A small protein that is to bind the VirK protein of Legionellaceae faces a chemically mixed site. Strands, loops and a short helical stretch present backbone groups, aromatic rings and acidic side chains close together, and any polar group that a binder shields from water needs a new partner in return.

The target sequence was: MNKQIIRNTLLTALITYSTLGFTELHRASVSKEEVNGTFVKPLPAPHQDVENTLTIQALGGGKLKISLNLTYPYEANGELLANTGELSGIANIKGDTAIYSSAEYGPCTITITFIKPGKLTINQEGADFDCGFGHNVYANGTYFKKQK

The starting design, a minibinder of 93 residues, was: RGNLPGLRLSEKQIELLEKLDIDDFKEFALSRMEKDSKAYKFLEELFDEIDEEDPFDKISEIKKKILKNKEFREDLTQEFQEAIVAYLKEISQ

Backbone model:
Amino acid sequence: MNKQIIRNTLLTALITYSTLGFTELHRASVSKEEVNGTFVKPLPAPHQDVENTLTIQALGGGKLKISLNLTYPYEANGELLANTGELSGIANIKGDTAIYSSAEYGPCTITITFIKPGKLTINQEGADFDCGFGHNVYANGTYFKKQK
Amino acid sequence: RGNLPGLRLSEKQIELLEKLDIDDFKEFALSRMEKDSKAYKFLEELFDEIDEEDPFDKISEIKKKILKNKEFREDLTQEFQEAIVAYLKEISQ
Repeated sequence: MNKQIIRNTLLTALITYSTLGFTELHRASVSKEEVNGTFVKPLPAPHQDVENTLTIQALGGGKLKISLNLTYPYEANGELLANTGELSGIANIKGDTAIYSSAEYGPCTITITFIKPGKLTINQEGADFDCGFGHNVYANGTYFKKQK
Repeated sequence: RGNLPGLRLSEKQIELLEKLDIDDFKEFALSRMEKDSKAYKFLEELFDEIDEEDPFDKISEIKKKILKNKEFREDLTQEFQEAIVAYLKEISQ
């Protein structure tokens, strides 16, 4: 890839990011009632009875205690097993977006976007192993709040 | 007791893991690898350096250190995981 193509790609990404930031509808803030709780995403068929989970506790001061529990089912030696991902830490929330970062295993960023009461999305930047997860385990997707 | 980092084992498998002979498992796991390769030496060192007496805790720490090592994690994570599963199957019979 020549330097002009790489530079143009970086400039386009920056401009696109800035444009998306100005054109997207972002919520000014999200209440403690909305963020607190457990949010789930069922796995695809045939494992839809298994759920990836995100548990959140607001700590005040723009800080959330988060806990991820993720699963990737697989077969080995004729048995059904599961690669997993577990992550706990503090995310910083600004507006409708909470960000967790870690460098323990590699560069890992978990971005949580609160779409509306009871619905959020997670975007993972970092490979499975960079985030300390098992093989093929990813947090990405849309999660819905579990009723207590 | 929780489960291993990155892999979920059944309750029966965890019970076996908690009671396994760590020196026997070390020999089993290394025997599946090319002798004196860089990965072989790395795994051998992990077994020797980690001073946990509880077999479950020792294997858990080995898995964590493999995941942290960018040179070996892509190749060794799956291989070590398969060694655990295969060994537990052998000793369950």

All structures and outcomes here were computed, not measured, with binding predicted from a model's assessment of the interface. At each step, substitutions were made in the best binder so far, the incumbent, and the variant was ranked against it. Substituted positions always belong to the binder.

## Step 1: positions 72 and 74

Phe72 to Leu altered a loop residue with no steady target contact, and Glu74 to Gly removed a helix 5 side chain that rested against target Phe129. The variant was predicted to bind far more tightly and became the incumbent. Leu72 also lacked a steady partner, and Gly74 only grazed Phe129. Binder Leu67 gained contact with target Gly132, while binder Val85 left target Leu81. These contacts did not readily explain the gain, and neither substitution could be credited alone.

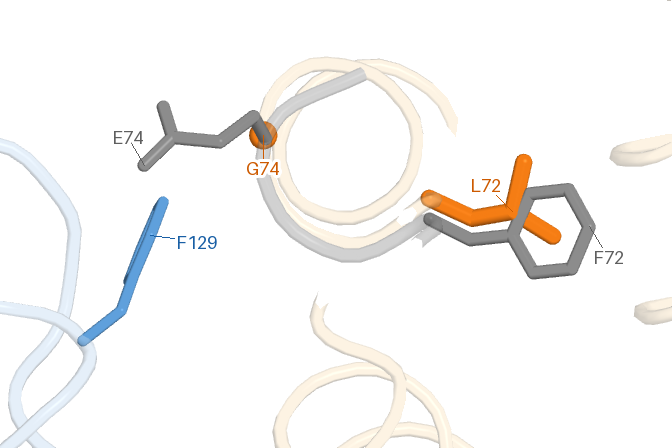
Glu74 to Gly and Phe72 to Leu with target Phe129, showing old side chains in gray, new ones in orange and target residues in blue. Each close-up shows one of several predicted models, with close polar atoms joined by dashes; the text goes by what most predictions agree on, which may be fewer bonds.

## Step 2: positions 4 and 64

Leu4 to Thr and Lys64 to Ser replaced residues that merely brushed target Thr84 and Tyr105, respectively. The calculation strongly disfavored the pair. No reliable bound arrangement emerged, a result that such light contacts did not account for.

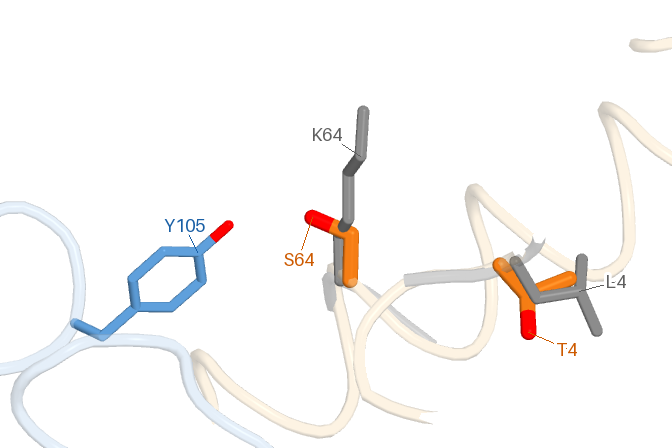
Lys64 to Ser and Leu4 to Thr, with target Tyr105.

## Step 3: positions 68 and 81

Lys68 to Arg was combined with Gln81 to Gly. The lysine, in helix 4, lay against target Tyr105 and formed a salt bridge with Glu104; the glutamine, in helix 5, hydrogen-bonded to target Tyr74 and Asn83. Much weaker binding was predicted, and the binder could not be placed with confidence. Arginine retains the charge, whereas glycine forfeits side-chain hydrogen bonds and tends to loosen helices, making it the likelier cause.

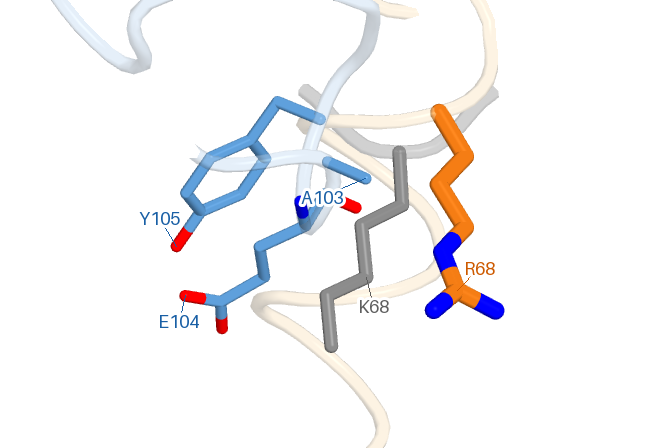
Lys68 to Arg, laid onto the earlier pose, with target Ala103, Glu104 and Tyr105.

## Step 4: positions 8 and 73

Arg8 to His changed a loop residue that paired its backbone with target Ala82 and touched Ala82 and Thr84. Arg73 to Asn replaced a helix 5 residue that made a salt bridge to target Asp130, lay against Phe129 and hydrogen-bonded to the Tyr105 backbone. This variant was heavily disfavored, its pose uncertain. Asparagine, short and neutral, probably could not supply those three interactions, although His8 may have contributed.

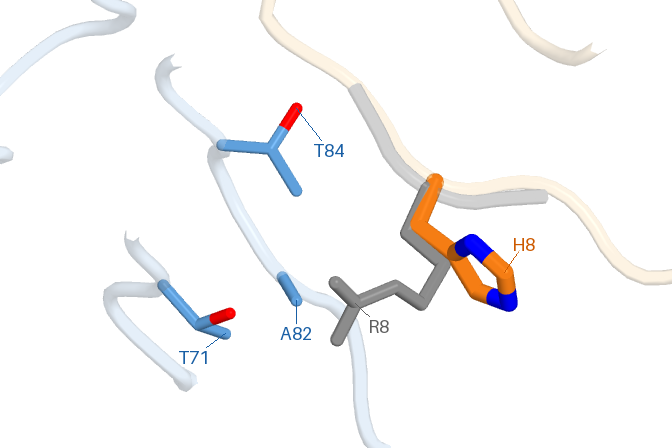
Arg8 to His, with target Thr71, Ala82 and Thr84.

## Step 5: positions 6 and 8

Gly6 to Thr and Arg8 to Gln involved loop residues whose backbones paired with target Thr84 and Ala82, respectively; the arginine also leaned on both. The calculation favored the variant, and both substitutions were carried forward. The backbone bonds survived, Thr6 reached target Phe133 and Gly134, and Gln8 gave up the arginine's packing. The added threonine contacts may have helped, but their effect was not separated from that of Gln8.

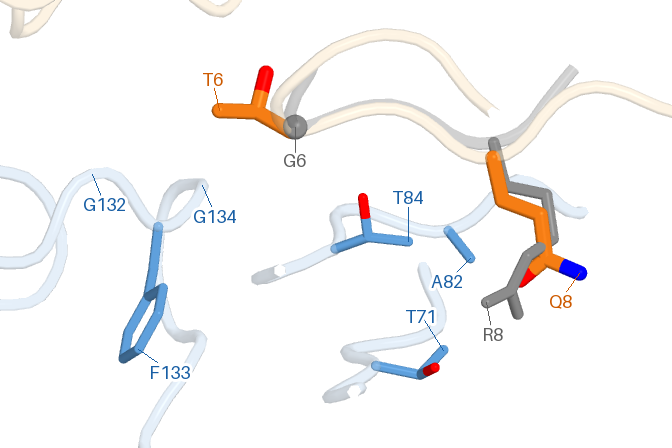
Gly6 to Thr and Arg8 to Gln, with target Ala82, Thr84, Phe133 and Gly134.

## Step 6: positions 73 and 74

Arg73 to Ile removed the side chain engaging target Tyr105, Phe129 and Asp130, while Gly74 to Ile enlarged a residue that scarcely met Phe129. The pair was predicted to bind far more weakly. With no dependable pose, the lost charge and the adjacent branched side chains were both plausible causes.

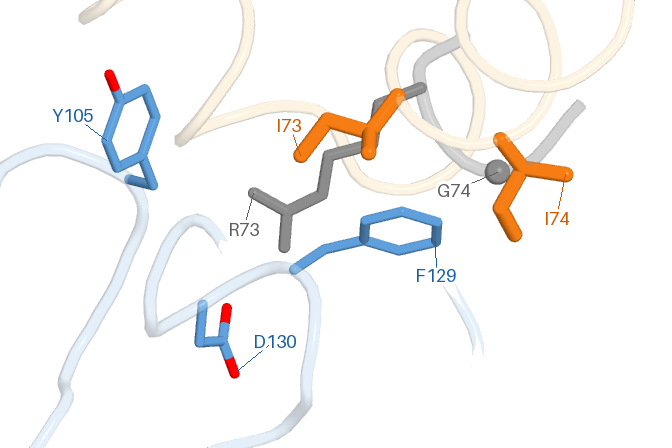
Arg73 to Ile and Gly74 to Ile, laid onto the earlier pose, with target Tyr105, Phe129 and Asp130.

## Step 7: positions 4 and 7

Leu4 to Ser and Leu7 to Asn made two loop residues polar. Leu4 had skimmed target Thr84, to which the Leu7 backbone was hydrogen-bonded. The calculation ranked the variant far below the incumbent. Ser4 had no lasting contact, Asn7 bonded to target Thr71, and the binder shifted, bringing its Gln78 and Glu82 to target Tyr74. These gains apparently could not offset the loss of backbone pairing at binder positions 6 and 8.

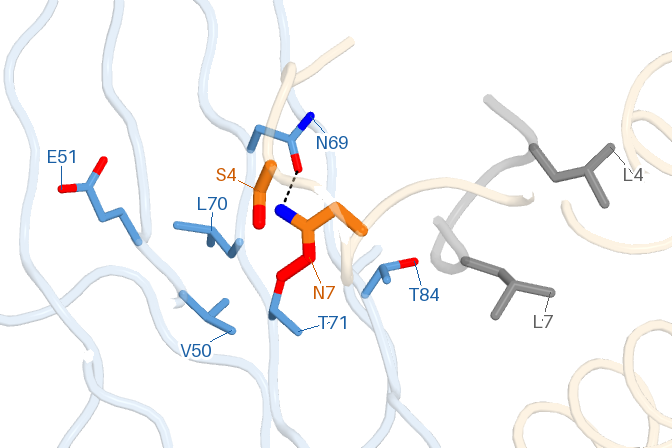
Leu7 to Asn and Leu4 to Ser, with the old binder laid onto the new pose and target residues including Thr71 and Thr84.

## Step 8: positions 67 and 68

Leu67 to Arg accompanied Lys68 to Arg in helix 4. The leucine nestled among target Tyr105, Phe129 and Gly132, and the lysine paired with target Glu104. Predicted binding weakened sharply, and no trustworthy complex was obtained. A charge placed in the leucine's largely nonpolar surroundings was the more probable liability.

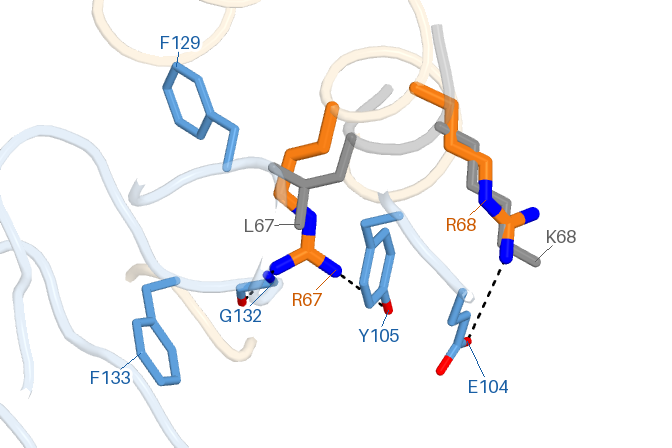
Leu67 to Arg and Lys68 to Arg, with target Glu104, Tyr105, Phe129 and Gly132.

## Step 9: positions 6 and 67

Thr6 to Gly removed a side chain touching target Phe133 and Gly134, and Leu67 to Ile reshaped the one against target Tyr105, Phe129 and Gly132. The combination was strongly disfavored and yielded no reliable pose. Isoleucine branches closer to the backbone than leucine and may have fitted poorly, though this step alone could not apportion the loss.

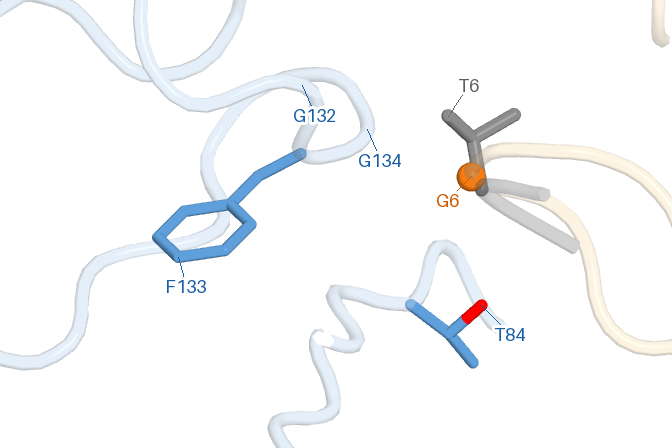
Thr6 to Gly, with target Thr84, Gly132, Phe133 and Gly134.

## Step 10: position 7

Leu7 to Phe changed a loop residue whose only steady contact was a backbone hydrogen bond to target Thr84. The variant was predicted to bind more tightly and replaced the incumbent. Phe7 kept that bond and settled against target Tyr74, Leu81 and Ala82. The gain belonged to this single substitution, probably because the broad ring covered nonpolar surface that leucine had not reached.

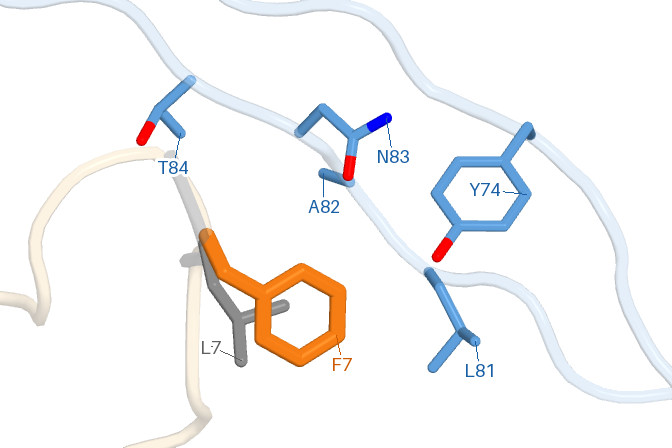
Leu7 to Phe, with target Tyr74, Leu81, Ala82 and Thr84.

## Step 11: positions 7 and 73

Phe7 to Ala removed the ring lying on target Tyr74, Leu81 and Ala82, and Arg73 to Met replaced the partner of target Tyr105, Phe129 and Asp130. The calculation disfavored this by a wide margin and left the pose unresolved. Both regions probably suffered, since alanine covers little surface and methionine cannot form a salt bridge.

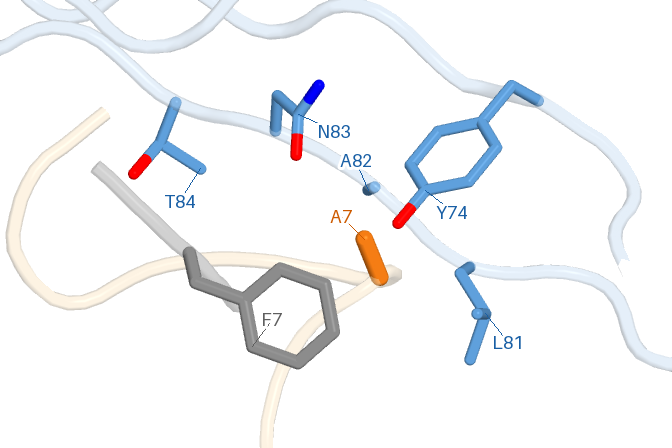
Phe7 to Ala, laid onto the earlier pose, with target Tyr74, Leu81 and Ala82.

## Step 12: positions 64 and 81

Lys64 to Arg changed a residue in glancing contact with target Tyr105, and Gln81 to Val removed an amide bonded to target Asn83. Far weaker binding was predicted. Arg64 formed a salt bridge with target Glu104, but Val81 hardly reached target Ala82, and the binder moved. Its Thr6 lost both backbone pairing and packing, which new contacts from binder Lys63 and Glu82 seemingly did not repay.

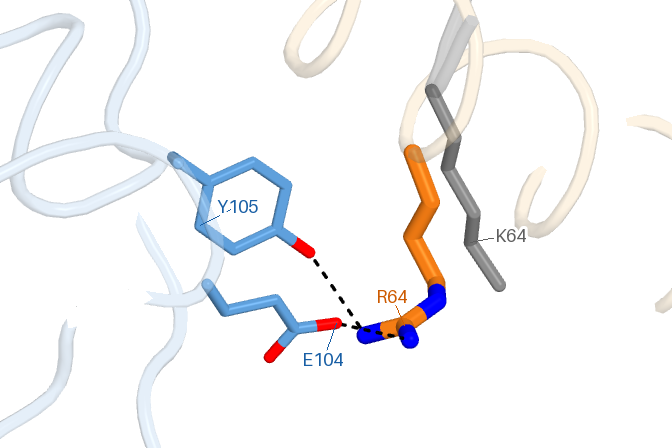
Lys64 to Arg, with target Glu104 and Tyr105.

## Step 13: positions 70 and 74

Lys70 to Tyr altered a loop residue at the fringe of target Tyr105 and Gly106, and Gly74 to Gln added a side chain near target Phe129. Predicted binding was essentially unchanged, so the incumbent stayed. Tyr70 rested on Tyr105 and hydrogen-bonded to its backbone, while Gln74 lay against Phe129. The extra contacts brought no evident net benefit.

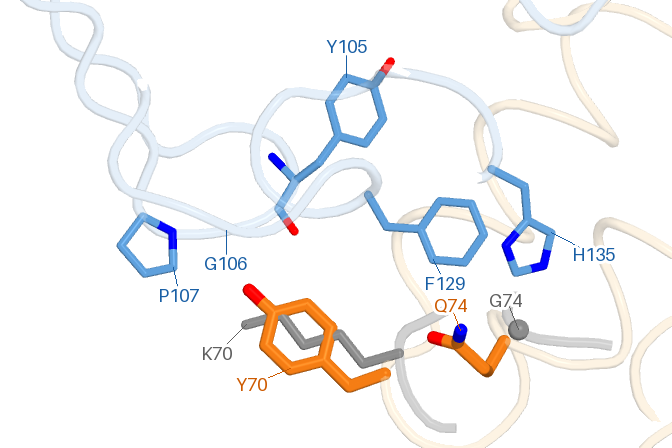
Lys70 to Tyr and Gly74 to Gln, with target Tyr105, Gly106 and Phe129.

## Step 14: positions 74 and 77

Gly74 to Met and Thr77 to Phe enlarged two helix 5 residues facing target Phe129, which the glycine grazed and the threonine pressed against. The variant was heavily disfavored, with no credible placement. Crowding around Phe129 was a possible explanation, although neither substitution was tested alone.

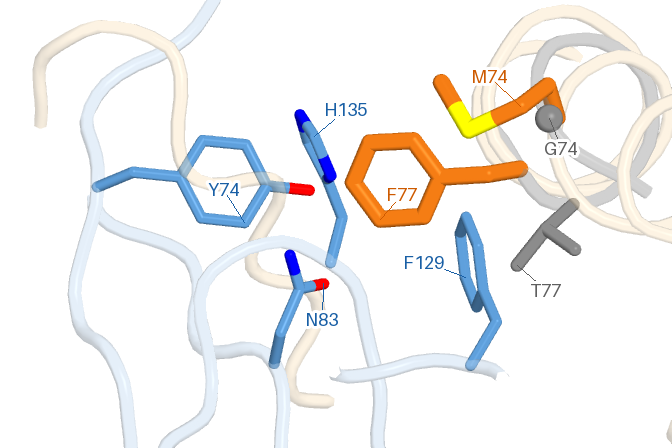
Gly74 to Met and Thr77 to Phe, laid onto the earlier pose, with target Tyr74, Asn83, Phe129 and His135.

## Step 15: positions 67 and 68

Leu67 to Val shortened the residue spanning target Tyr105, Phe129 and Gly132, and Lys68 to His replaced the salt-bridge partner of target Glu104. The variant was predicted to bind more weakly. Val67 retained only Tyr105; His68 also touched that ring but offered Glu104 just a hydrogen bond. Binder Phe7 lost target Tyr74 as well. Reduced packing and the missing charge pair may both have mattered.

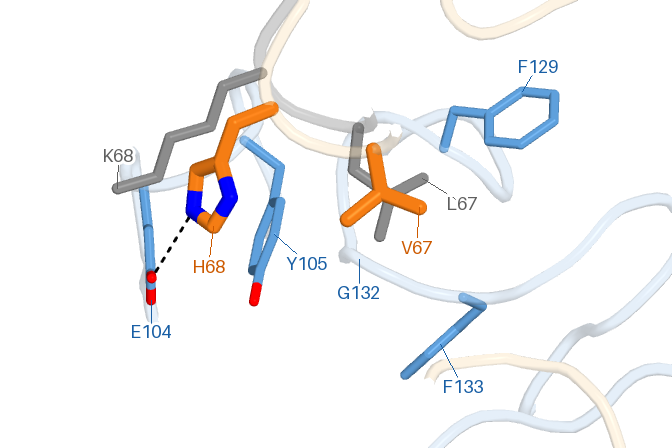
Lys68 to His and Leu67 to Val, with target Glu104, Tyr105, Phe129 and Gly132.

## Step 16: position 73

Arg73 to Thr was made alone, at the residue engaging target Tyr105, Phe129 and Asp130. The calculation strongly disfavored it. Thr73 still touched Phe129 but made neither polar interaction, and binder Leu67 lost target Gly132. Arginine's charge and reach therefore appeared important, consistent with the losses in variants carrying Asn, Ile or Met here.

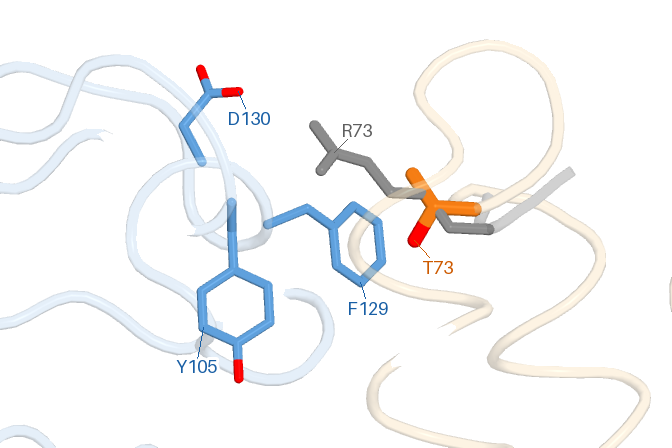
Arg73 to Thr, with target Tyr105, Phe129 and Asp130.

## Step 17: position 74

Gly74 to Ile replaced a residue in only marginal contact with target Phe129. Binding was predicted to be much weaker, and the pose was indeterminate. Since glutamate and glutamine had both been accommodated here, the difficulty probably lay less in size than in branching next to the helix backbone.

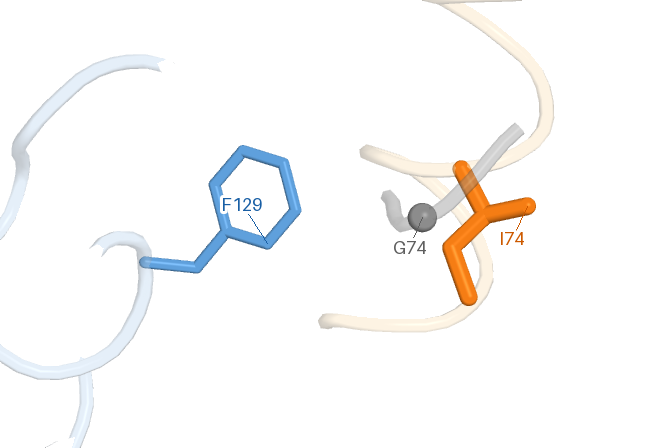
Gly74 to Ile, laid onto the earlier pose, with target Phe129.

## Step 18: positions 6 and 68

Thr6 to Gly removed the side chain against target Phe133 and Gly134, while Lys68 to Arg exchanged the base beside target Glu104 and Tyr105. The calculation showed no clear preference, and the incumbent was retained. Gly6 kept its backbone bond to target Thr84, and Arg68 kept the salt bridge, although binder Phe7 and Leu67 lost target Tyr74 and Gly132, respectively. This tolerance suggested that Gly81 and Ile67 had been the main liabilities in steps 3 and 9.

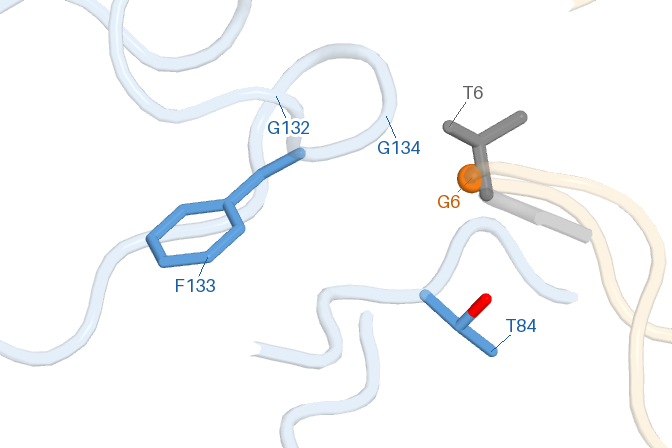
Thr6 to Gly, with target Thr84, Gly132, Phe133 and Gly134.

## The resulting design

The best design overall was the variant from step 10: RGNLPTFQLSEKQIELLEKLDIDDFKEFALSRMEKDSKAYKFLEELFDEIDEEDPFDKISEIKKKILKNKELRGDLTQEFQEAIVAYLKEISQ

It carried Gly6 to Thr, Leu7 to Phe, Arg8 to Gln, Phe72 to Leu and Glu74 to Gly. It was predicted to bind far more tightly than the starting design, and its interface was modelled with confidence.

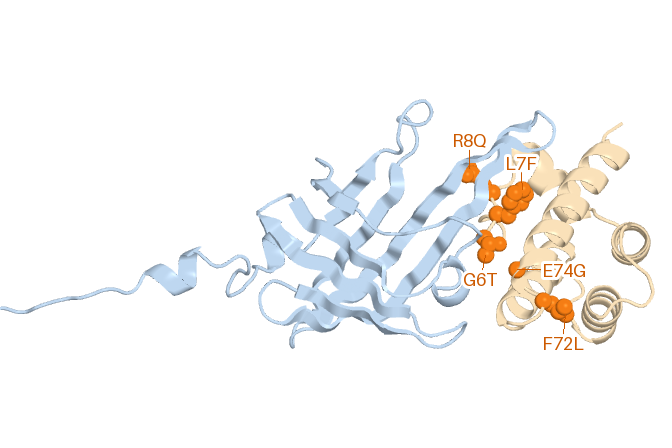
The final complex, with the target in pale blue, the binder in pale orange and side chains that differ from the start as orange spheres.

The predictions favored a binder that engaged two regions of VirK. Along the target strand, binder positions 6 to 8 supplied backbone hydrogen bonds to Ala82 and Thr84, with an aromatic ring at position 7 covering target Tyr74 and Leu81. Nearby, binder Gln81 offered an amide to target Asn83, and binder Lys89, which was never varied, paired with target Glu79. In the second region, the calculation preferred leucine at position 67 against target Tyr105 and Phe129, a positive charge at 68 for target Glu104, and arginine at 73 to reach both target Asp130 and the Tyr105 backbone. Compact Thr77 and either glycine or glutamine at binder position 74 suited the space beside Phe129.

The clearest things to avoid were loss of Arg73 and isoleucine at position 74. Paired substitutions also argued against reshaping or charging Leu67, removing the amide of Gln81, or placing large hydrophobic residues at 74 and 77 together. New contacts were not favored when they came with a shifted pose that broke the backbone pairing along the target strand.